The starting design is a nanobody aimed at 3-hydroxyacyl-[acyl-carrier-protein] dehydratase from Pectinatus, and the model cannot place it on that target with any certainty. All the structures and binding changes here are computed from predicted interfaces, not measured.

Target sequence, possibly one domain of the protein: MKAIENFLPQRAPFLFVDEILHADNTKIIGQKYYGSDFKFYDILNNKKIIPSTILIESLMQCGGAGCKILQLTTDKRLAAAAIDAVKIHQIVSIPNTIKMTINNLRIRDKTIYQEGYAWLNDELILSAKWHCIAIKNL

Starting nanobody: QVQLQESGGGLVQPGGSLRLSCAASGFTFSRHPMRWYRQAPGEEREFVAFINSDGDTTNYADSVKGRFTISRDNGKNTLYLQMNSLKPEDTAVYFCVAMLGAYYDSWGQGTQVTVSS

Backbone model:
């Protein structure tokens, strides 16, 4: 299995997907471990928590890596153009592993519309929808 | 406990229509995307349609596009599949599926749809 870096341009410390566990025409599944050494935490009620903006970026990186694996963007790079909706159901502390499911809602010649769900132990913590545009590699 | 109960299946002539329903309980229906799958005898289960949690975005298998419409009523905890212009190839058991976690889907028992002249 190839390293996640083969499917994404992002690198540490701004890489928020550890691996893609599954990718097919109906869903993309990935995960990220947020360890005690994660540096971009917020503080809430004396707990280190995973920022919602990091979780949204993690979902979008998971979606982009999945699209690359599925060969939907073979000679192009995906860029997020708009985020349509975010729903936050829970705040999650570190350390924890977050699993992510992504659905390709619409695939067009130069755009992909995706929806993602972040899970902690099979509980929904956050969902988001976003548009990606395909841009030429430079 | 999670329960999904499909209904509305039956025997119909080619070109006819059916509306399937799926009553959901045991989870917060409005927070979860839903799917329809089908399985013909001797075949693997096949994706039919997807609807997101709000109901504003859908996706369909190519074989049913333009003929089938997925919808949901979050006030009634019910998922629907309107099937028009039915063909013999649509004959299958149809399953309601709730996405409850990354690897946790819950499946109904299915309802039989038979398209025959």
């Amino acid at each position: 299995m190839k390293a996640i870096e083969n499917f994404l341009p992002q690198r540490a410390p701004f890489l928020f997907v550890d691996e893609i566990l599954h990718a097919d025409n109906t869903k993309i599944i990935g995960q990220k471990y947020y360890g005690s050494d994660f540096k971009f935490y917020d503080i809430l009620n004396n707990k280190k928590i995973i920022p919602s903006t990091i979780l949204i970026e993690s979902l979008m990186q998971c979606g982009g890596a999945g699209c690359k694996i599925l060969q939907l963007t073979t000679d192009k790079r995906l860029a997020a153009a708009a985020i349509d909706a975010v729903k936050i159901h829970q705040i999650v502390s570190i350390p924890n592993t977050i699993k992510m499911t992504i659905n390709n809602l619409r695939i067009r010649d130069k755009t992909i519309y995706q929806e993602g769900y972040a899970w902690l132990n099979d509980e929904l913590i956050l969902s988001a929808k976003w548009h990606c545009i395909a841009i030429k590699n430079l | 406990q999670v329960q999904l109960q499909e209904s509305g299946g039956g025997l119909v002539q080619p070109g006819g229509s059916l509306r399937l329903s799926c009553a959901a309980s045991g989870f917060t229906f409005s927070r979860h995307p839903m799917r329809w799958y089908r399985q013909a005898p001797g075949e693997e289960r096949e994706f039919v349609a997807f609807i997101n949690s709000d109901g504003d975005t859908t996706n369909y298998a190519d074989s049913v596009k333009g003929r089938f419409t997925i919808s949901r009523d979050n006030g009634k905890n019910t998922l629907y599949l309107q099937m028009n212009s039915l063909k013999p190839e649509d004959t299958a058991v149809y399953f309601c599926v709730a996405m409850l976690g990354a690897y946790y889907d819950s499946w109904g028992q299915g309802t039989q749809v038979t398209v025959s002249s």

Residues are numbered sequentially along each chain, not by an antibody scheme. Each step mutates the best nanobody so far, called the parent sequence, and is compared with it.

Problem: Step 1 is A102R, in CDR3. With the pose unsettled, the alanine has no known partner. What does a long, positively charged side chain do here?

Solution: The predicted effect is negative. The placement stays uncertain, so no contact explains the drop.

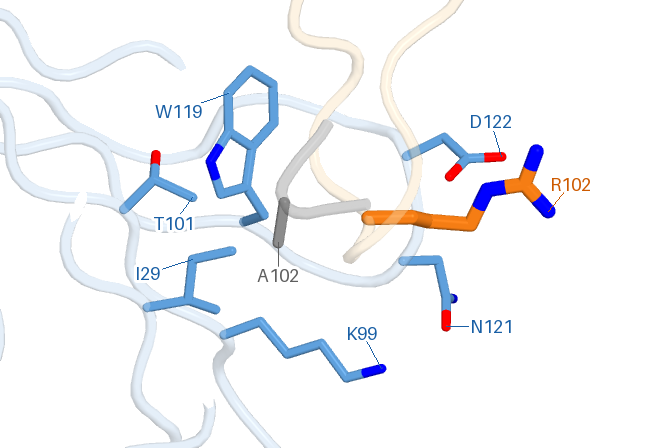
A102R near target I29, K99, W119 and D122, with the old side chain in gray, the new one in orange and target residues in blue. In every panel, a dashed line is a polar contact in that particular model; the text goes by what most predictions agree on, which may be fewer bonds.

Problem: Step 2, H32N/M99Q, puts amides into CDR1 and CDR3, replacing residues with no established contacts. How does the pair fare?

Solution: It is predicted to be tolerated, scoring about like the parent sequence. The pose is still unresolved, and neither mutation is kept.

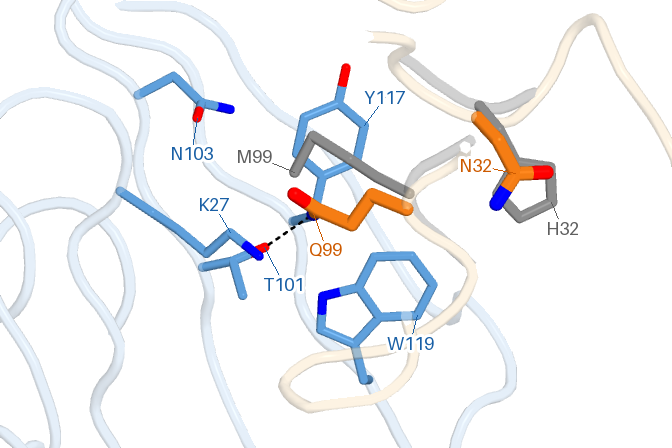
H32N/M99Q with target K27, T101, N103, Y117 and W119.

Problem: Step 3 is L100I, at a CDR3 leucine whose partners are unknown. Does moving the side chain's branch closer to the backbone matter?

Solution: Predicted affinity is lower. Isoleucine may restrict the loop's shape, but there is no dependable structure to check this against.

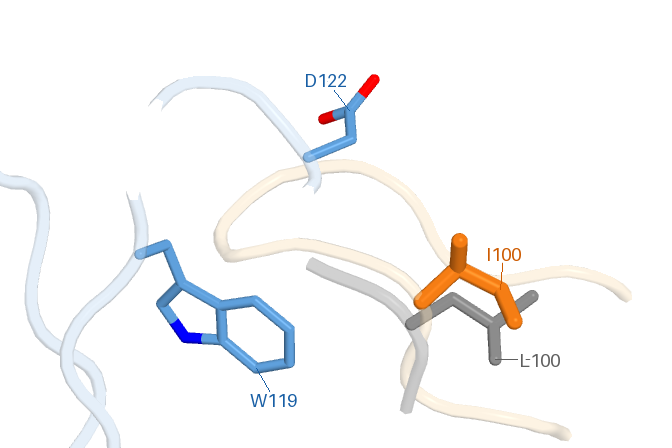
L100I beside target W119 and D122.

Problem: Step 4, S53Q, lengthens a polar CDR2 residue that has no assigned contact. What comes of the extra reach?

Solution: The predicted effect is neutral. The nanobody finds no definite placement, and the serine stays.

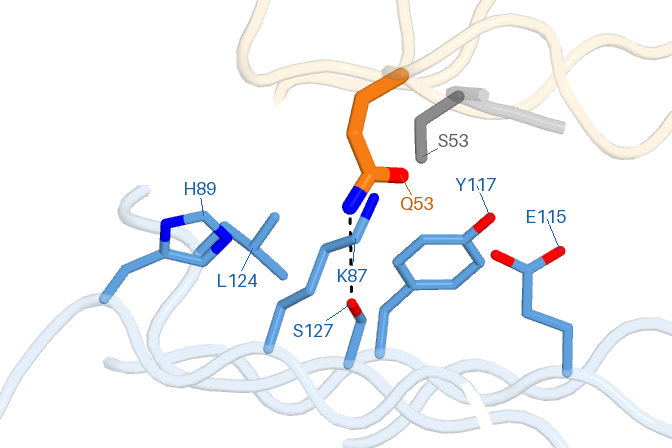
S53Q with target K87, H89, E115 and Y117.

Problem: Step 5, S53K/G101I, adds a charge to CDR2 and replaces a flexible CDR3 glycine. Neither original residue has a known partner. What happens?

Solution: The combination is predicted to be damaging. The pose remains unclear, and the mutations' effects cannot be separated.

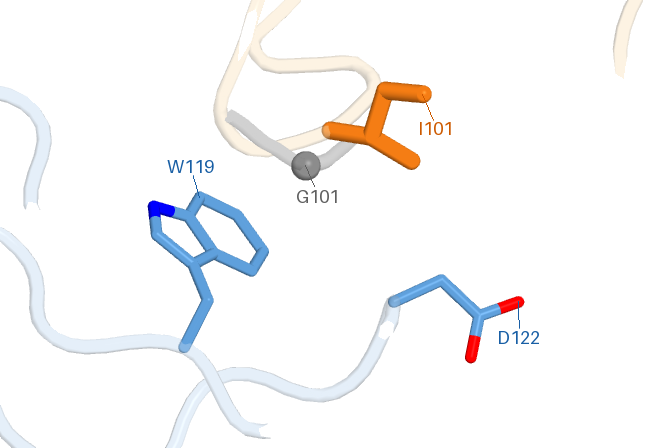
G101I beside target W119 and D122.

Problem: Step 6 returns to the unplaced CDR3 leucine with L100F. How does an aromatic ring compare?

Solution: Predicted affinity falls, again without a reliable pose. Both isoleucine and phenylalanine trail leucine, suggesting that hydrophobicity alone is not enough here.

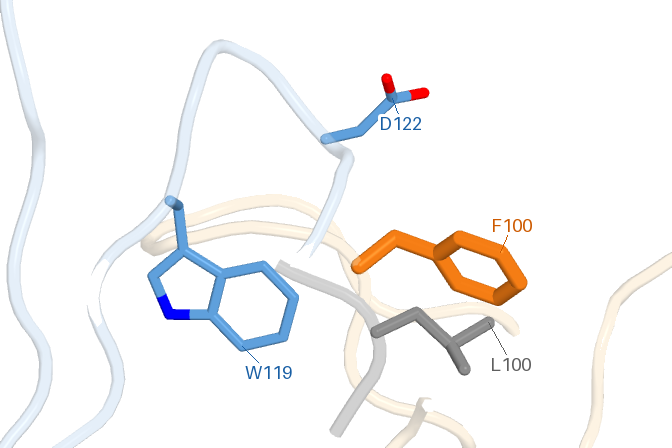
L100F beside target W119 and D122.

Problem: Step 7, D54R/M99F, reverses a charge in CDR2 and adds a ring to CDR3, both at positions without defined contacts. Which way does the prediction move?

Solution: The predicted effect is negative. No trustworthy interface emerges to show which mutation is responsible.

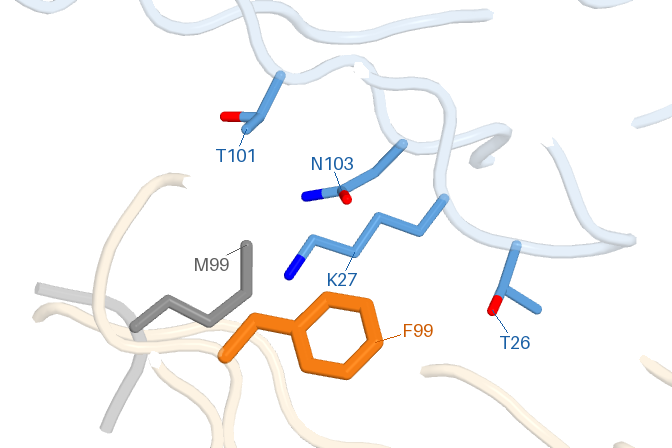
M99F with target T26, K27, T101 and N103.

Problem: Step 8 is H32Y, at a CDR1 histidine with no established partner. What does the larger ring do?

Solution: It is predicted to be advantageous, and H32Y enters the parent sequence. The model now places the nanobody confidently, with Y32 resting against target W119 and L124. A broad aromatic face probably suits this hydrophobic patch, which the small amide tried in step 2 would cover poorly.

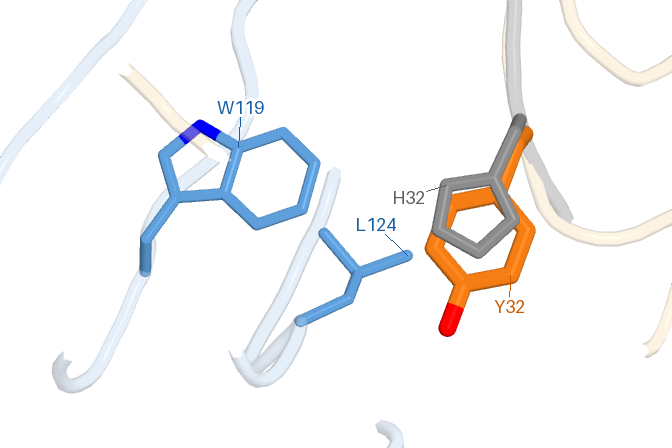
H32Y with target W119 and L124.

Problem: Step 9 is R35P, at the end of CDR1. The arginine hydrogen-bonds to target N103 and the backbone of target T26, but also lies near the like charge of target K27. How does proline fare in its place?

Solution: Predicted affinity is far lower, and the pose becomes uncertain again. The arginine's hydrogen bonds seem to outweigh any repulsion, though proline may also distort the nanobody's own strand.

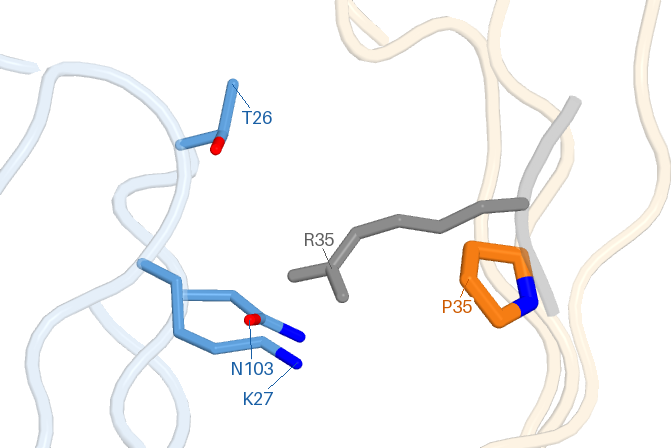
R35P with target T26, K27 and N103.

Problem: Step 10 is R31L. This CDR1 arginine lies against target H89. What follows from a shorter, uncharged side chain?

Solution: Predicted affinity is higher, so R31L is carried forward. Leucine touches the same histidine, so no new partner explains the gain. It may supply the nonpolar contact without the cost of confining a long, charged side chain.

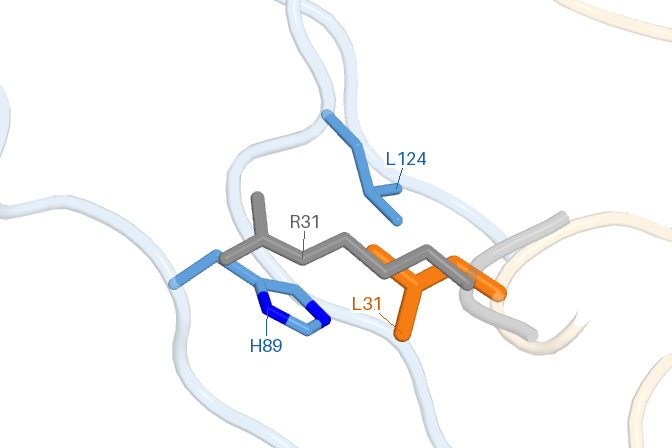
R31L with target H89 and L124.

Problem: Step 11, L31F/F50W, enlarges two residues. L31 touches target H89, while F50 in CDR2 sits against target N103 and L105. What does the added bulk do?

Solution: The predicted effect is negative. Both keep their partners and W50 also reaches target E115, but nanobody N59 loses its hydrogen bond to the backbone of target N104. The larger rings may nudge CDR2 out of position, though neither is tested alone.

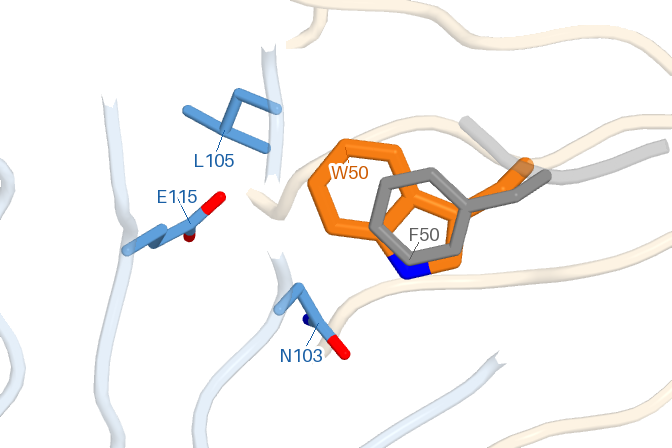
F50W with target N103, L105 and E115.

Problem: Step 12 is D56E/T57Y, in CDR2. D56 forms a salt bridge with target K129, and T57 touches target L105. How do a longer acid and an aromatic ring perform?

Solution: Predicted affinity is far higher, and both mutations join the parent sequence. E56 keeps the salt bridge, while Y57 spreads across target L105, R106 and Y113. Nanobody N52 now touches target L105, and N59 hydrogen-bonds to that leucine's backbone, although nanobody D54 loses its salt bridge with target K87. A closer fit around target L105 is a plausible cause, but the credit belongs to the pair.

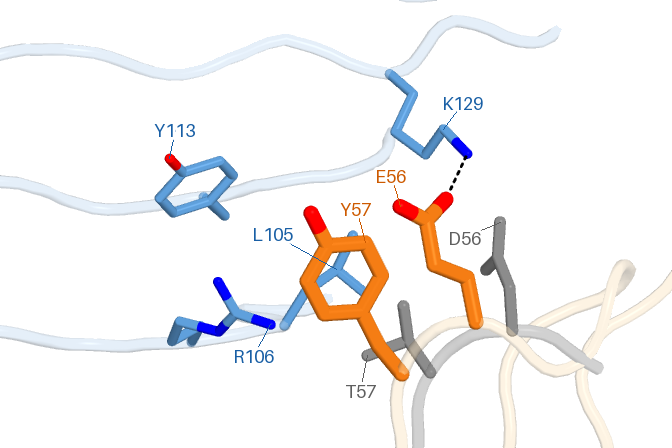
D56E/T57Y with target L105, R106, Y113 and K129.

Problem: Step 13, Y57F, removes the hydroxyl from the ring lying on target L105, R106 and Y113. Does that group matter?

Solution: The mutation is predicted to be tolerated, with no clear gain, so tyrosine stays. Phenylalanine covers the same residues, implying that the ring does the work. Elsewhere, the backbone of nanobody A102 loses a hydrogen bond to target K27 at little apparent cost.

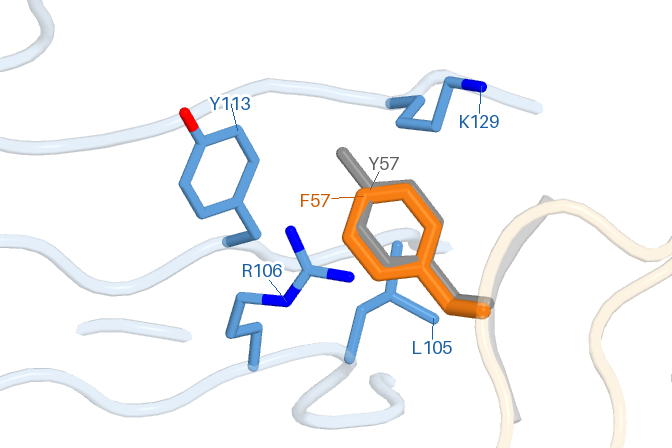
Y57F with target L105, R106, Y113 and K129.

Problem: Step 14 is P33M. This CDR1 proline rests on target Y117. What happens with a longer, flexible side chain?

Solution: The predicted effect is strongly negative. Methionine keeps that contact and adds target N103, yet nanobody N59 loses its hydrogen bonds to the backbone of target N104 and L105. The compact proline probably holds CDR1 in shape and lets neighboring CDR2 sit close.

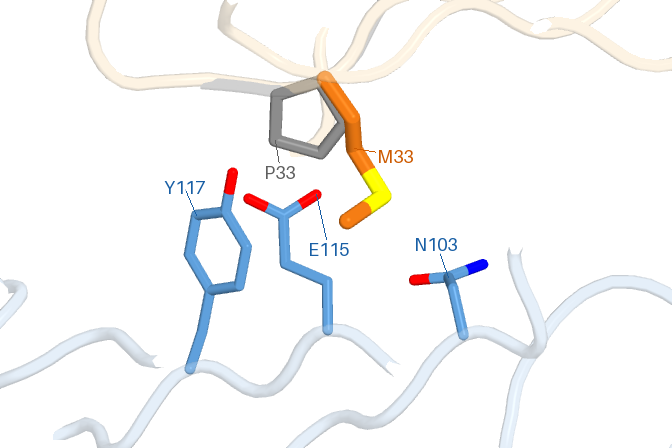
P33M with target N103, E115 and Y117.

Problem: Step 15 is N59G, in CDR2. The asparagine hydrogen-bonds to the backbone of target N104 and L105. What does removing its side chain do?

Solution: Predicted affinity is lower. Glycine makes no lasting contact with the target. An amide can both donate and accept hydrogen bonds, which likely makes it a good match for this exposed strand backbone.

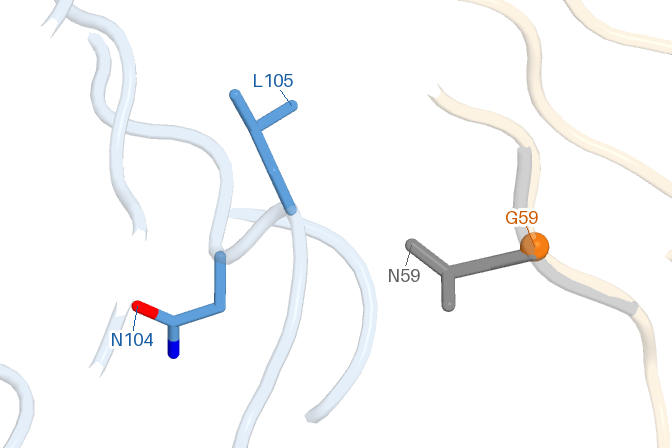
N59G with target N104 and L105.

Problem: Step 16 is A102S, in CDR3. The alanine touches target K99, and its backbone hydrogen-bonds to target K27. What difference does a hydroxyl make?

Solution: It is predicted to be very damaging. Serine still touches target K99, reaches target W119 and hydrogen-bonds to target D122 through both side chain and backbone. However, the bond to target K27 disappears, and nanobody Y104 leaves target D122. Since step 13 loses that bond harmlessly, a shift of the loop is the likelier cause.

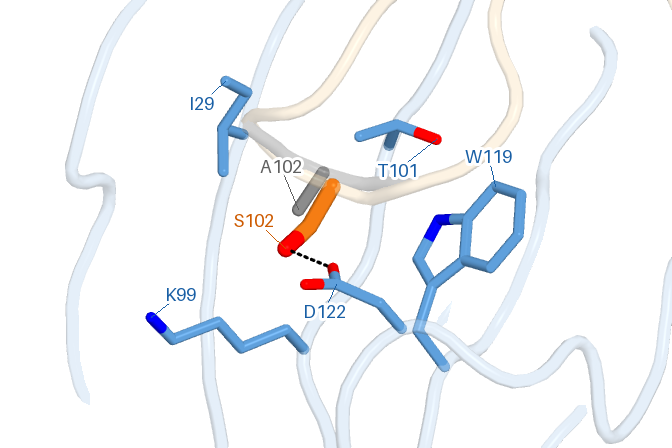
A102S with target I29, K99, T101, W119 and D122.

Problem: Step 17 is A102G/Y103Q. A102 contacts target K27 and K99, while its neighbor Y103 lies across target L21, I29 and K99. How does CDR3 respond to smaller residues?

Solution: Predicted affinity drops sharply. G102 only grazes target I29, T101 and W119, and Q103 only brushes target I29 and K99. Nanobody M99 gains contact with target K27 and T101, but N59 loses its bond to the backbone of target L105. Reduced nonpolar cover is a likely reason, though the two mutations cannot be judged separately.

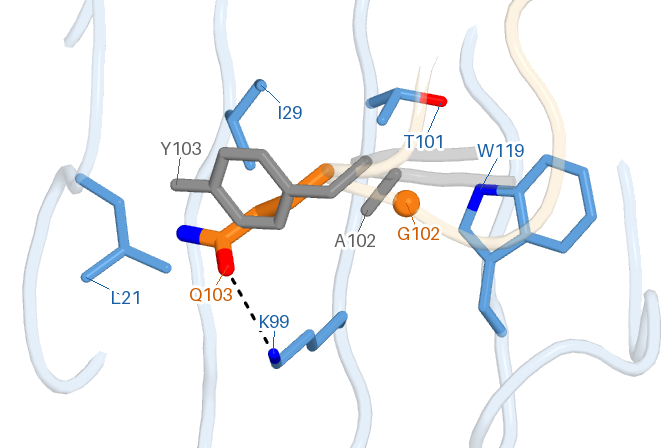
A102G/Y103Q with target L21, I29, K99, T101 and W119.

Problem: Step 18 is L100E. This CDR3 leucine makes only glancing contact with target W119 and D122. What does a negative charge do there?

Solution: The predicted effect is large and negative. Glutamate touches the same residues just as lightly. Nanobody A102 moves against target W119 and loses its bond to target K27, while nanobody Y104 parts from target D122. Repulsion from that aspartate may contribute, but uncharged replacements also score lower in earlier steps, so leucine may help shape the loop.

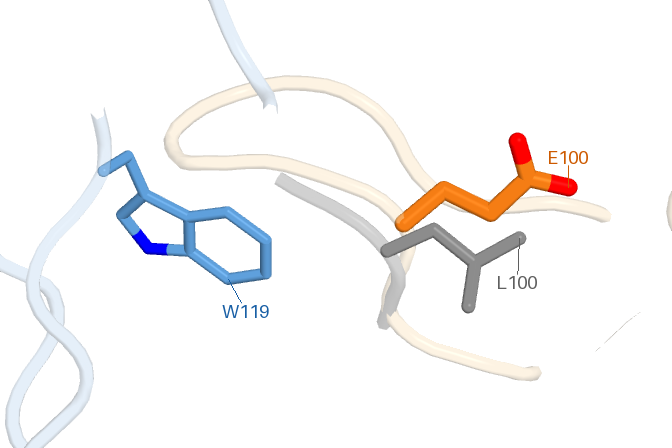
L100E beside target W119.

The best design is the one from step 12, carrying R31L/H32Y/D56E/T57Y. Its interface is confidently modelled, and its predicted affinity is far higher than that of the starting nanobody.

Final nanobody: QVQLQESGGGLVQPGGSLRLSCAASGFTFSLYPMRWYRQAPGEEREFVAFINSDGEYTNYADSVKGRFTISRDNGKNTLYLQMNSLKPEDTAVYFCVAMLGAYYDSWGQGTQVTVSS

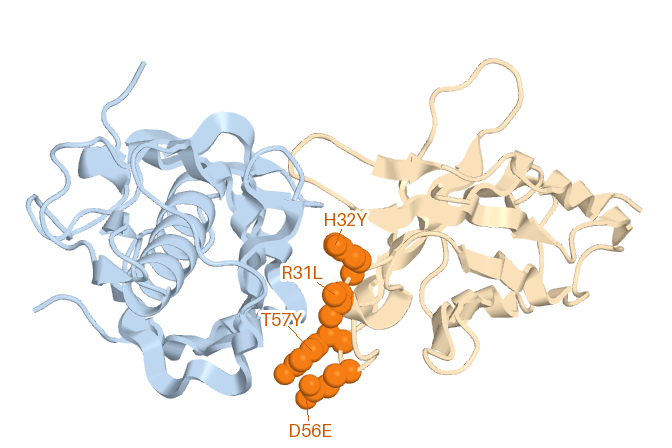
The final complex, with the target in pale blue, the nanobody in pale orange and the side chains that differ from the start as orange spheres.

The predictions favor a binder that covers this target's strands with well-placed rings. They point to tyrosine at nanobody position 32 for target W119 and L124, and tyrosine or phenylalanine at 57 for target L105, R106 and Y113. Nanobody Y103 covers target L21, I29 and K99, and F50 meets target N103 and L105, though neither is tested alone. Smaller nonpolar residues fill in: leucine at 31 against target H89, proline at 33 against target Y117 and alanine at 102 against target K99.

The favored polar contacts are nanobody R35 with target T26 and N103, and nanobody N59 with the backbone of target N104 and L105. In the final model, acids at nanobody positions 54 and 56 both pair with target K129.

The predictions argue against proline at nanobody position 35, a long side chain at 33, glycine at 59, enlarging 31 and 50 together, and the replacements tried at 100, 102 and 103. Above all, they disfavor gaining a local contact at the price of unseating CDR2 or CDR3.